The target is an AsnC-family transcriptional regulator from Tropicimonas, possibly a single domain of it: MSQCVFVQIRCAPGTTYEVADAIALREIHSELYSTSGEFDLMLKLYIPEGEDVGHFINENVASVENIQRTLTTMTFRAF

The starting binder is an antibody Fv: VH: EVQLQESGAELMKPGASVKISCKATGYTFTDYFMEWIKQRPGHSLEWIGEILPLTGFIYYNEKVKGKVTFTADASSNTAYMQLSSLTSEDSAVYYCARLDKDNVYWGQGTTLTVSS VL: DIELTQSPATLSVTPGDSVSLSCRASQSVRKFLHWYQQKSHESPRLLIKYANILESGIPSRFSGSGSGTDFTLSINSVETEDFGVYFCQQDLGNTYTFGGGTKLDIK

Modelled complex:
């Protein structure tokens, strides 16, 4: 059973679509939306059972070149 | 037309506490981090930390942890920074700022003087 | 934490001179480096964002270059209004760091 987390992503100026494409190429179970405010993207991420959440995000998301910062929100249960 | 208006200068005794305010106008206050920055006379700028009013998320610079408390009041579009157990090392100008990728805004600064 | 080291600490010049100010980061900040000017009793003023993007309303005599760990602010033909202190600032990740500043003085 996978764990769901939300990752807010701040991108370098003018690079939001480039970052979205890079995340799509990761072939990870996710949904991605553009947003207003401090962050540019909202990523809903399904992390495989047994994976370390921090490591998974660092390897698959934060490593993308034009990502400036991320803010991860853990979830406990769906309603 | 964005404006960050800080509270007025403060003269305080060692050991006291003080609360500095920063009122934001001209943008959606809750959607952006508010940064707090310290500048001692003749020194560079020091980042104290940030608050995201929408969620109440706070990040303190480890160097000031335990000295500082951030709050925000969405109904008045005002962020607050409280400094406790004041010493002469706390004498400085304190800025609030919004520093995002598209826009940079600084408050006018609040001068805090701590003297015995 | 990422440290930013600015050099020189003070630079004395005559109006019309061209100058370069250095900012070095202790580890790569990629392009997430910004330059500010601060005059006495004023809030900092953003000049250059993301290493080399000129902020709206800033004169074209200002320019920035560099990436990673080594960054330069250049002022072509300094004017009397340019005297003050210049800071670099980084915001890669969740923390902000400012350099120690370079004071630009009239000779």
């Amino acid at each position: 059973m996978s764990q769901c987390v939300f990752v807010q992503i701040r991108c370098a100026p003018g690079t939001t679509y480039e970052v979205a494409d890079a995340i799509a190429l990761r072939e990870i179970h996710s949904e991605l939306y553009s947003t207003s405010g401090e962050f540019d993207l909202m990523l809903k991420l399904y992390i495989p059972e047994g994976e370390d959440v921090g490591h998974f995000i660092n390897e698959n998301v934060a490593s993308v070149e034009n990502i400036q910062r991320t803010l991860t929100t853990m979830t406990f249960r769906a309603f | 037309e964005v404006q960050l208006q800080e509270s007025g200068a403060e003269l305080m005794k060692p050991g006291a506490s003080v609360k500095i305010s920063c009122k934001a106008t001209g943008y959606t206050f809750t959607d952006y981090f508010m940064e707090w920055i310290k500048q001692r006379p003749g020194h560079s700028l020091e980042w104290i930390g940030e608050i995201l009013p929408l969620t109440g998320f706070i990040y303190y610079n480890e160097k000031v942890k335990g000295k500082v408390t951030f709050t925000a009041d969405a109904s008045s579009n005002t962020a607050y920074m409280q400094l406790s157990s004041l010493t002469s090392e706390d004498s400085a100008v304190y800025y609030c700022a919004r520093l995002d990728k598209d826009n940079v805004y600084w408050g006018q600064g609040t001068t805090l003087t701590v003297s015995s | 934490d990422i440290e930013l080291t600015q050099s020189p600490a003070t630079l004395s010049v005559t109006p019309g001179d061209s100058v370069s100010l250095s900012c070095r980061a202790s580890q790569s900040v990629r392009k997430f480096l910004h330059w500010y000017q601060q005059k006495s009793h004023e809030s900092p003023r953003l000049l250059i964002k993301y290493a080399n993007i000129l902020e709206s309303g800033i004169p074209s005599r200002f320019s920035g270059s560099g990436s990673g760990t080594d960054f330069t602010l250049s002022i072509n033909s300094v004017e009397t209004e340019d005297f003050g202190v210049y800071f670099c600032q980084q915001d890669l990740g969740n923390t902000y760091t400012f350099g120690g500043g370079t004071k630009l003085d009239i000779k």

The site spans target strands and loops at Arg10 to Pro13, Gly37 to Asp40 and Glu65 to Leu71. Binder residues carry H: (heavy) or L: (light), numbered sequentially along each chain; unprefixed residues are the target's. All structures and outcomes here are computed, with designs judged at their predicted interfaces rather than measured.

Each step modifies the running best, initially the starting binder, and replacements carry forward only if they improve on it.

## Step 1

H:Asp31 hydrogen-bonds backbone to backbone with Glu38, and L:Asn94 hydrogen-bonds to Arg69. What affinity change is expected from H:Asp31→Tyr with L:Asn94→Ile?

A decrease. The tyrosine keeps the backbone bond and rests against Gly37, but isoleucine only grazes Arg69. Losing that polar partner probably costs more than the ring adds.

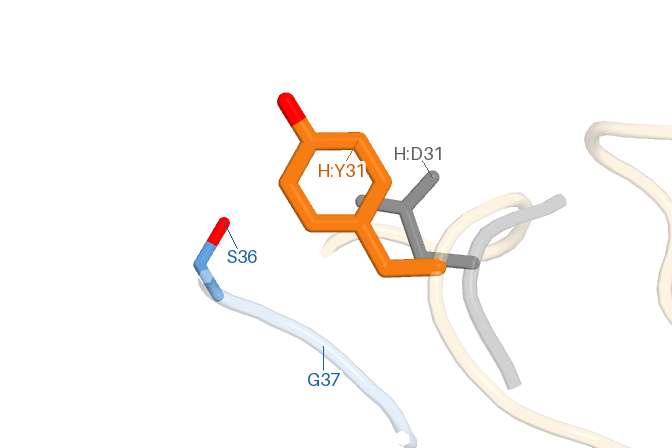
H:Asp31→Tyr near Ser36 and Gly37, with the old side chain gray, the new one orange and target residues blue. Here and below, any dashes link polar atoms that lie close in one sampled model; the text follows the consensus of the predictions, so the two can differ.

## Step 2

H:Lys101 forms a salt bridge with Asp40, and L:Leu92 lies against Gln68. With H:Lys101→Pro and L:Leu92→Thr, is binding predicted to be more or less avid?

Far less avid, and no reliable pose emerges. Proline cannot pair with Asp40 and may distort the loop, though the threonine could also contribute.

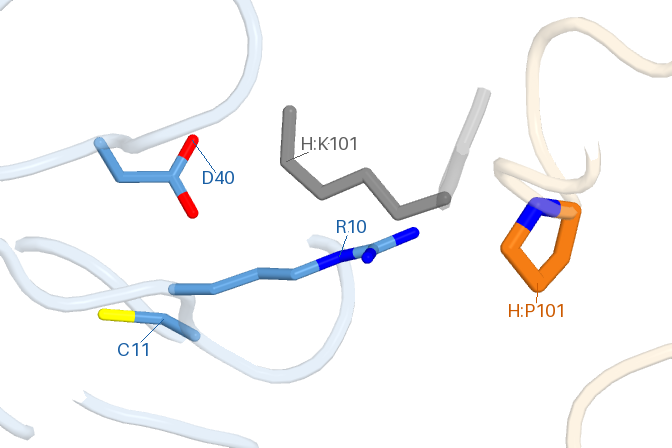
H:Lys101→Pro laid onto the earlier pose, near Arg10, Cys11 and Asp40.

## Step 3

H:Tyr32 contacts Gly37 and Glu38, L:Tyr50 covers Pro13, and L:Asp91 hydrogen-bonds to Gln68. Are H:Tyr32→His, L:Tyr50→Glu and L:Asp91→Asn likely to strengthen binding?

No, they probably weaken it. Histidine just brushes Glu38, glutamate leaves Pro13, and asparagine bonds to Gln68 only through its backbone. H:Leu99 also loses its bond to Arg10, so the damage seems spread out.

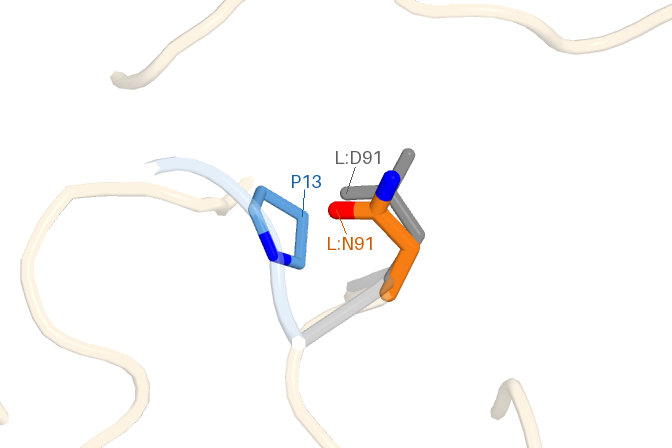
L:Asp91→Asn near Pro13, with the old binder laid onto the new pose.

## Step 4

The H:Leu99 backbone bonds to Arg10, and L:Phe32 sits against Ala12 and Gln68. Should H:Leu99→Val and L:Phe32→Ile go into affinity maturation?

No; they are predicted to undermine binding. The Arg10 bond and Ala12 contact disappear, as does a bond from L:Arg30 to Glu65, although L:Tyr50 gains Gln68. The smaller side chains may fill the interface less well.

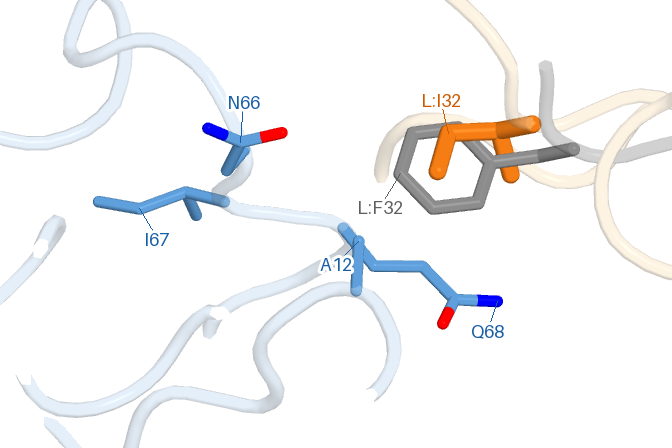
L:Phe32→Ile near Ala12, Asn66, Ile67 and Gln68.

## Step 5

L:Asp91 hydrogen-bonds to Gln68, and L:Leu92 leans on it. Does a variant with L:Asp91→Thr and L:Leu92→Tyr outperform the running best?

In the model it does, becoming the new running best. Both positions keep their Gln68 contacts, while L:Arg30 reaches the Ala62 backbone and L:Phe32 meets Ile67. The pair may seat the light chain more snugly.

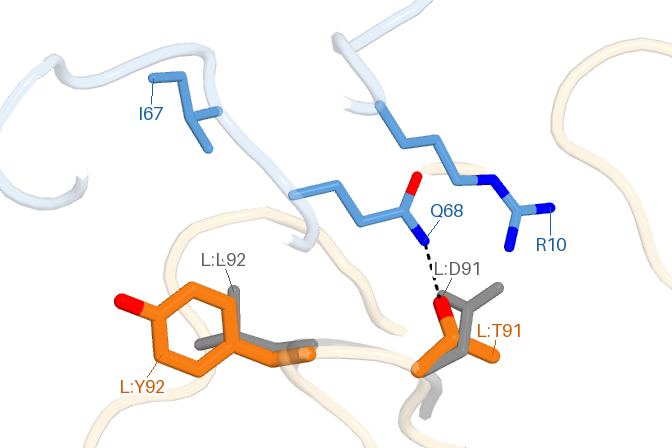
L:Asp91→Thr and L:Leu92→Tyr near Arg10, Ile67 and Gln68.

## Step 6

L:Thr91 bonds to Gln68, and L:Asn94 to Arg69. How should predicted affinity respond to L:Thr91→Asn with L:Asn94→Leu?

It falls. The new asparagine preserves the Gln68 bonds, but leucine merely skims Arg69 and Thr70. As in step 1, a hydrophobic residue at L:94 is the likelier cause.

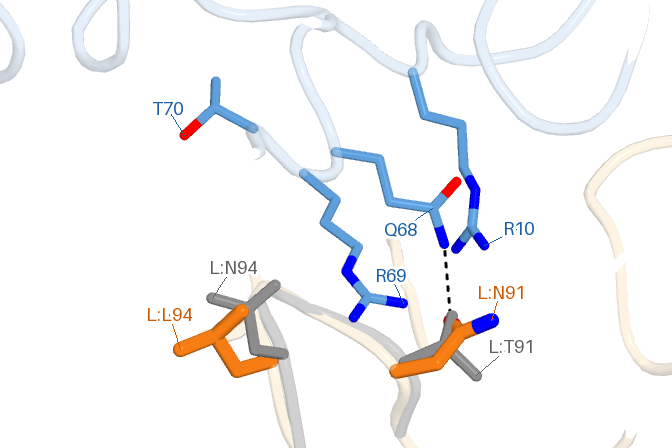
L:Thr91→Asn and L:Asn94→Leu near Arg10, Gln68, Arg69 and Thr70.

## Step 7

H:Lys101 pairs with Asp40, and L:Asn94 bonds to Arg69. Would you expect more or less avid binding with H:Lys101→Pro and L:Asn94→Thr?

Much less avid, with no dependable pose. Proline is shared with step 2, which points toward H:101, although it is never tested alone.

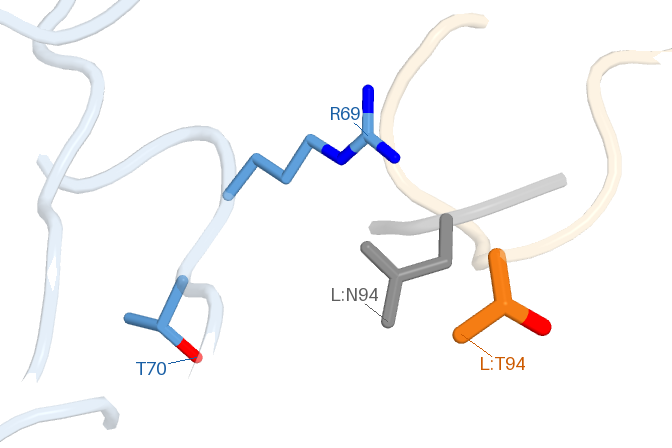
L:Asn94→Thr laid onto the earlier pose, near Arg69 and Thr70.

## Step 8

H:Phe33 nestles against Glu38, Phe39 and Arg69; L:Arg30 bonds to the backbone of Ala62, Val64, Glu65 and Ile67; L:Thr91 bonds to Gln68. Is tighter binding likely from H:Phe33→Tyr, L:Arg30→Lys and L:Thr91→Leu?

No, weaker binding is predicted. Tyrosine retains the ring's contacts, but lysine loses the backbone network and leucine cannot hydrogen-bond through its side chain. Arginine's broad guanidinium group probably suits this stretch better than a single amine.

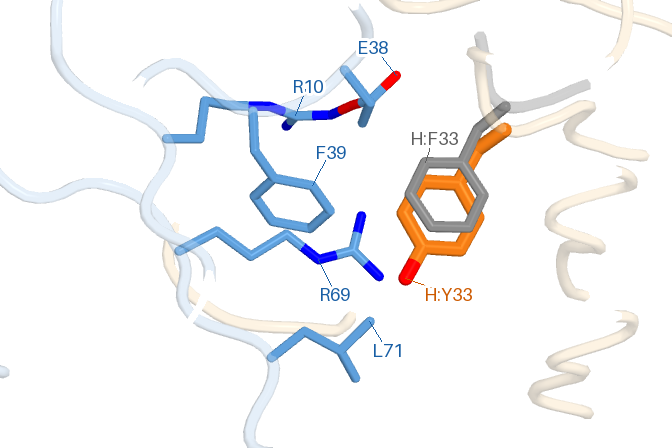
H:Phe33→Tyr near Arg10, Glu38, Phe39, Arg69 and Leu71.

## Step 9

H:Phe57 rests on Leu71, while H:Tyr59 has no consistent target contact. Do H:Phe57→Thr and H:Tyr59→Phe belong in affinity maturation?

Yes; they boost predicted binding and join the running best. H:Phe59 takes over Leu71 as the threonine recedes, and L:Tyr96 gains a hydrogen bond to Arg69. Shifting the aromatic contact may allow that extra bond.

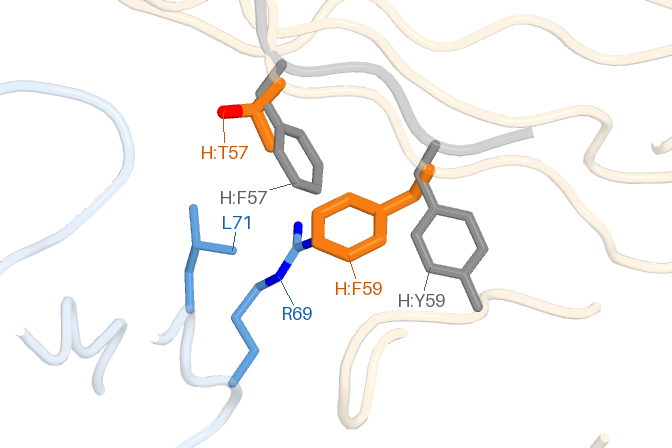
H:Phe57→Thr and H:Tyr59→Phe near Arg69 and Leu71.

## Step 10

H:Asp31 bonds to the Glu38 backbone, and L:Tyr50 covers Pro13. Is it correct that H:Asp31→Thr with L:Tyr50→Ile outperforms the running best?

No, it underperforms in the prediction. Both contacts survive, so they leave the decline unexplained.

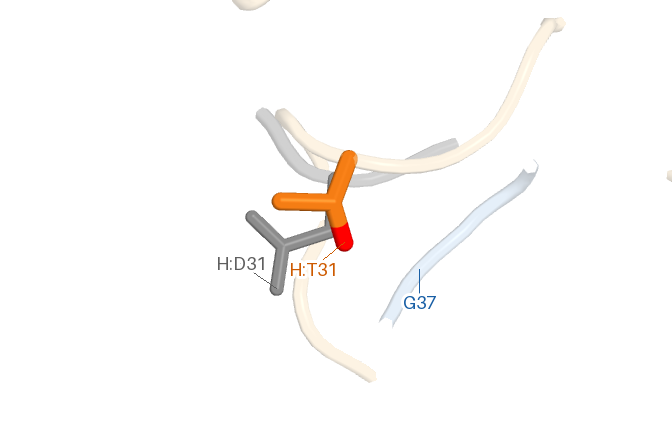
H:Asp31→Thr near Gly37.

## Step 11

H:Tyr32 now only brushes Gly37 and Glu38, H:Lys101 touches Pro13 and pairs with Asp40, and L:Thr95 makes no lasting contact. What affinity change is expected from H:Tyr32→Gly, H:Lys101→Arg and L:Thr95→Leu?

An increase, and all three carry forward. Arginine keeps the Asp40 salt bridge despite approaching the like-charged Arg10, while the glycine and leucine contribute little contact. H:Asp31 and H:Phe33 lose their backbone bonds to Glu38, but H:Arg98 gains a salt bridge with it, perhaps using room the tyrosine vacates.

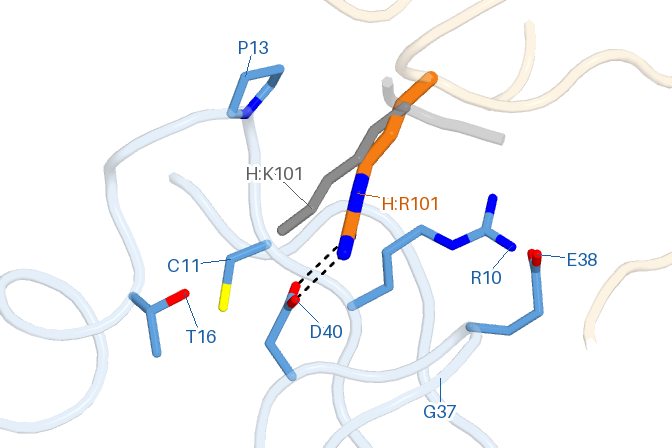
H:Lys101→Arg near Arg10, Pro13, Glu38 and Asp40.

## Step 12

H:Asp31 grazes Glu38, L:Phe32 lies against Ala12, Ile67 and Gln68, and L:Tyr96 bonds to Arg69. Do H:Asp31→Tyr, L:Phe32→Met and L:Tyr96→His make predicted binding more or less avid?

Far less avid, leaving no trustworthy pose. Altering two well-engaged light-chain rings is a plausible cause.

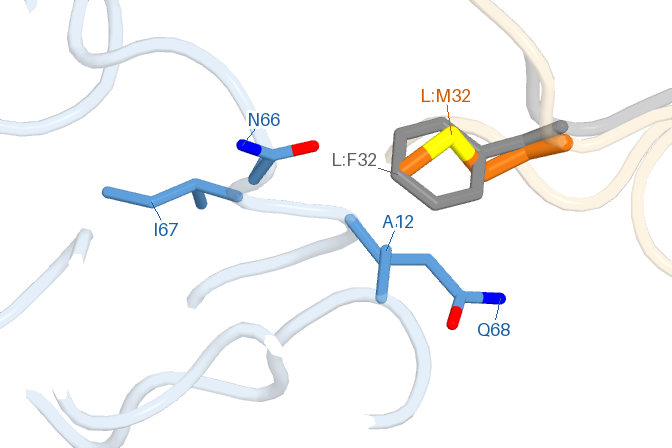
L:Phe32→Met near Ala12, Asn66, Ile67 and Gln68.

## Step 13

H:Arg101 pairs with Asp40, while L:Phe32 and L:Tyr92 both press on Gln68. Are H:Arg101→Asn, L:Phe32→Glu and L:Tyr92→Val likely to strengthen binding?

No, they probably weaken it greatly, and the pose becomes uncertain. The positive charge and both rings go together, so their effects cannot be separated.

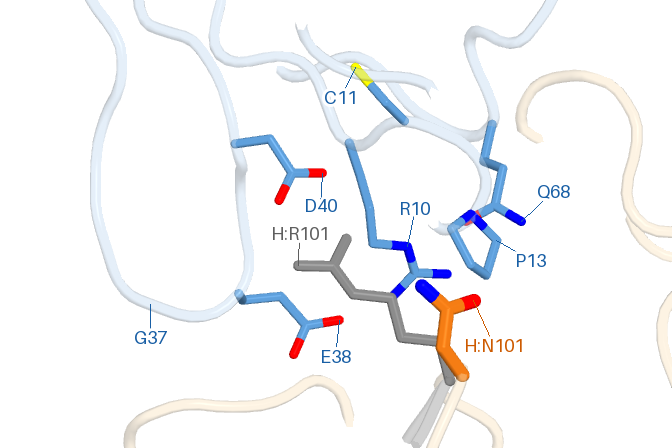
H:Arg101→Asn near Arg10, Pro13, Glu38 and Asp40.

## Step 14

H:Asp31 and H:Gly32 lightly touch Glu38, as H:Thr57 does Leu71. Should H:Asp31→Arg, H:Gly32→Arg and H:Thr57→Val enter affinity maturation?

No; modelled binding suffers. Valine settles against Leu71, but neither new arginine pairs with Glu38. H:Arg98 loses its salt bridge, possibly through crowding, and H:Phe33 loses Arg69 while regaining its Glu38 backbone bond.

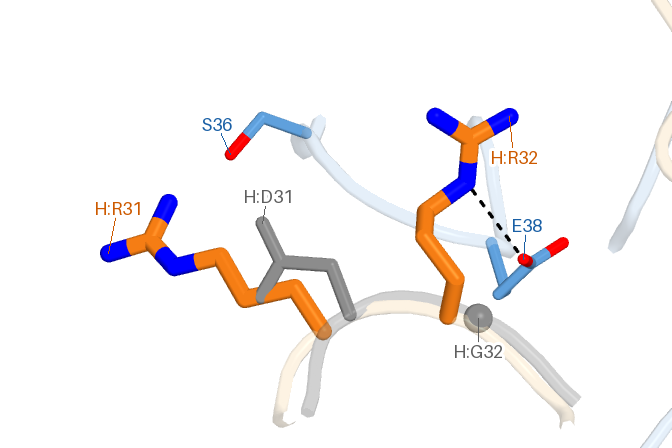
H:Asp31→Arg and H:Gly32→Arg near Ser36 and Glu38.

## Step 15

H:Gly32 skims Glu38, H:Arg101 pairs with Asp40, and L:Asn94 bonds to Arg69 and the Thr70 backbone. Does a variant with H:Gly32→Tyr, H:Arg101→Ser and L:Asn94→Asp outperform the running best?

No, it is predicted to fall far short. Tyrosine contacts Gly37 and Glu38, aspartate pairs with Arg69, and several backbone bonds return. These apparently cannot offset losing the Thr70 bond and the salt bridges to Asp40 and Glu38.

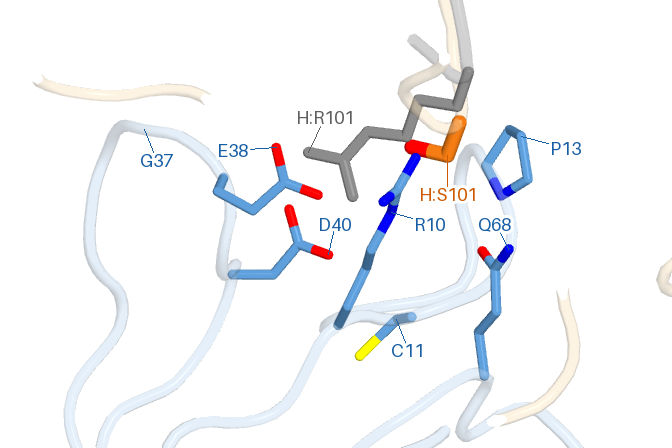
H:Arg101→Ser near Arg10, Cys11, Pro13, Asp40 and Gln68.

## Step 16

H:Gly32 grazes Glu38, and L:Arg30 bonds along the backbone from Ala62 to Ile67 while pairing with Glu65. What affinity change is expected from H:Gly32→Lys with L:Arg30→Glu?

A decrease. Glutamate trades that network for a bond to the Asn66 backbone and faces Glu65 with a like charge, probably repelling it. Lysine hardly engages Glu38, and the H:Arg98 salt bridge disappears again.

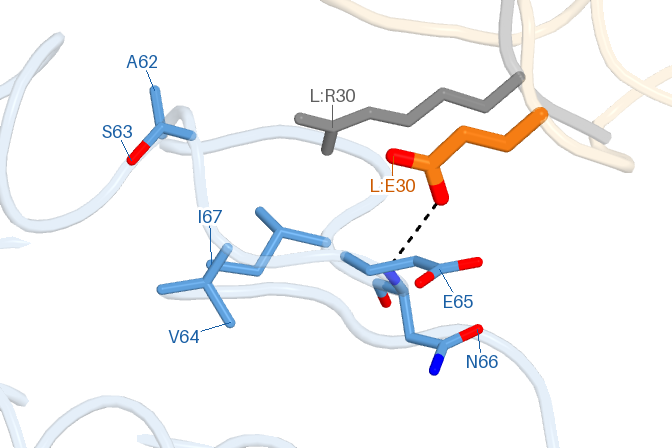
L:Arg30→Glu beside the target stretch from Ala62 to Ile67.

## What the target wants

The overall best combines steps 5, 9 and 11. It is predicted to bind far better than the start, with moderate confidence in its interface: VH: EVQLQESGAELMKPGASVKISCKATGYTFTDGFMEWIKQRPGHSLEWIGEILPLTGTIFYNEKVKGKVTFTADASSNTAYMQLSSLTSEDSAVYYCARLDRDNVYWGQGTTLTVSS VL: DIELTQSPATLSVTPGDSVSLSCRASQSVRKFLHWYQQKSHESPRLLIKYANILESGIPSRFSGSGSGTDFTLSINSVETEDFGVYFCQQTYGNLYTFGGGTKLDIK

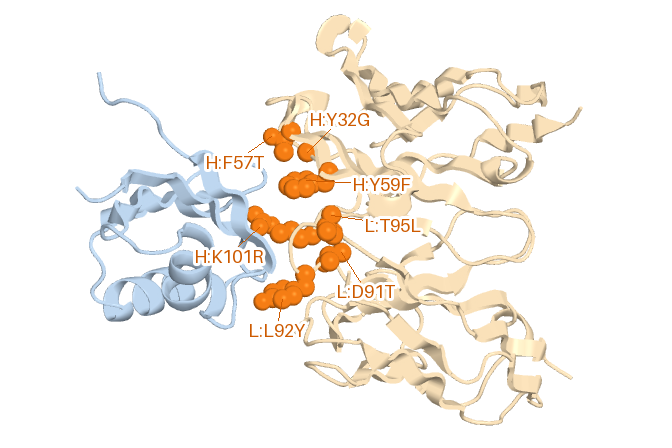
The final complex, with the target pale blue, the binder pale orange and side chains that differ from the start as orange spheres.

The predictions favor positive charges facing the target's acids: lysine or arginine at H:101 for Asp40, H:Arg98 for Glu38, and L:Arg30 for Glu65 and the nearby backbone. Arg69 is served by the acidic H:Glu50 and by hydrogen bonds from L:Asn94 and L:Tyr96. Gln68 suits a small polar residue at L:91, together with the L:Gly93 backbone.

Aromatic rings supply the packing: H:Phe33 against Glu38, Phe39 and Arg69, L:Phe32 against Ala12, Ile67 and Gln68, L:Tyr50 on Pro13, and L:Tyr92 on Gln68. Glycine at H:32 may help, since every larger residue tried there accompanies loss of the H:Arg98 salt bridge.

Every step changes several residues, so these preferences are inferences. The predictions weigh most heavily against removing the charge at H:101, and also against replacing L:Arg30 or L:Phe32 or making L:94 hydrophobic.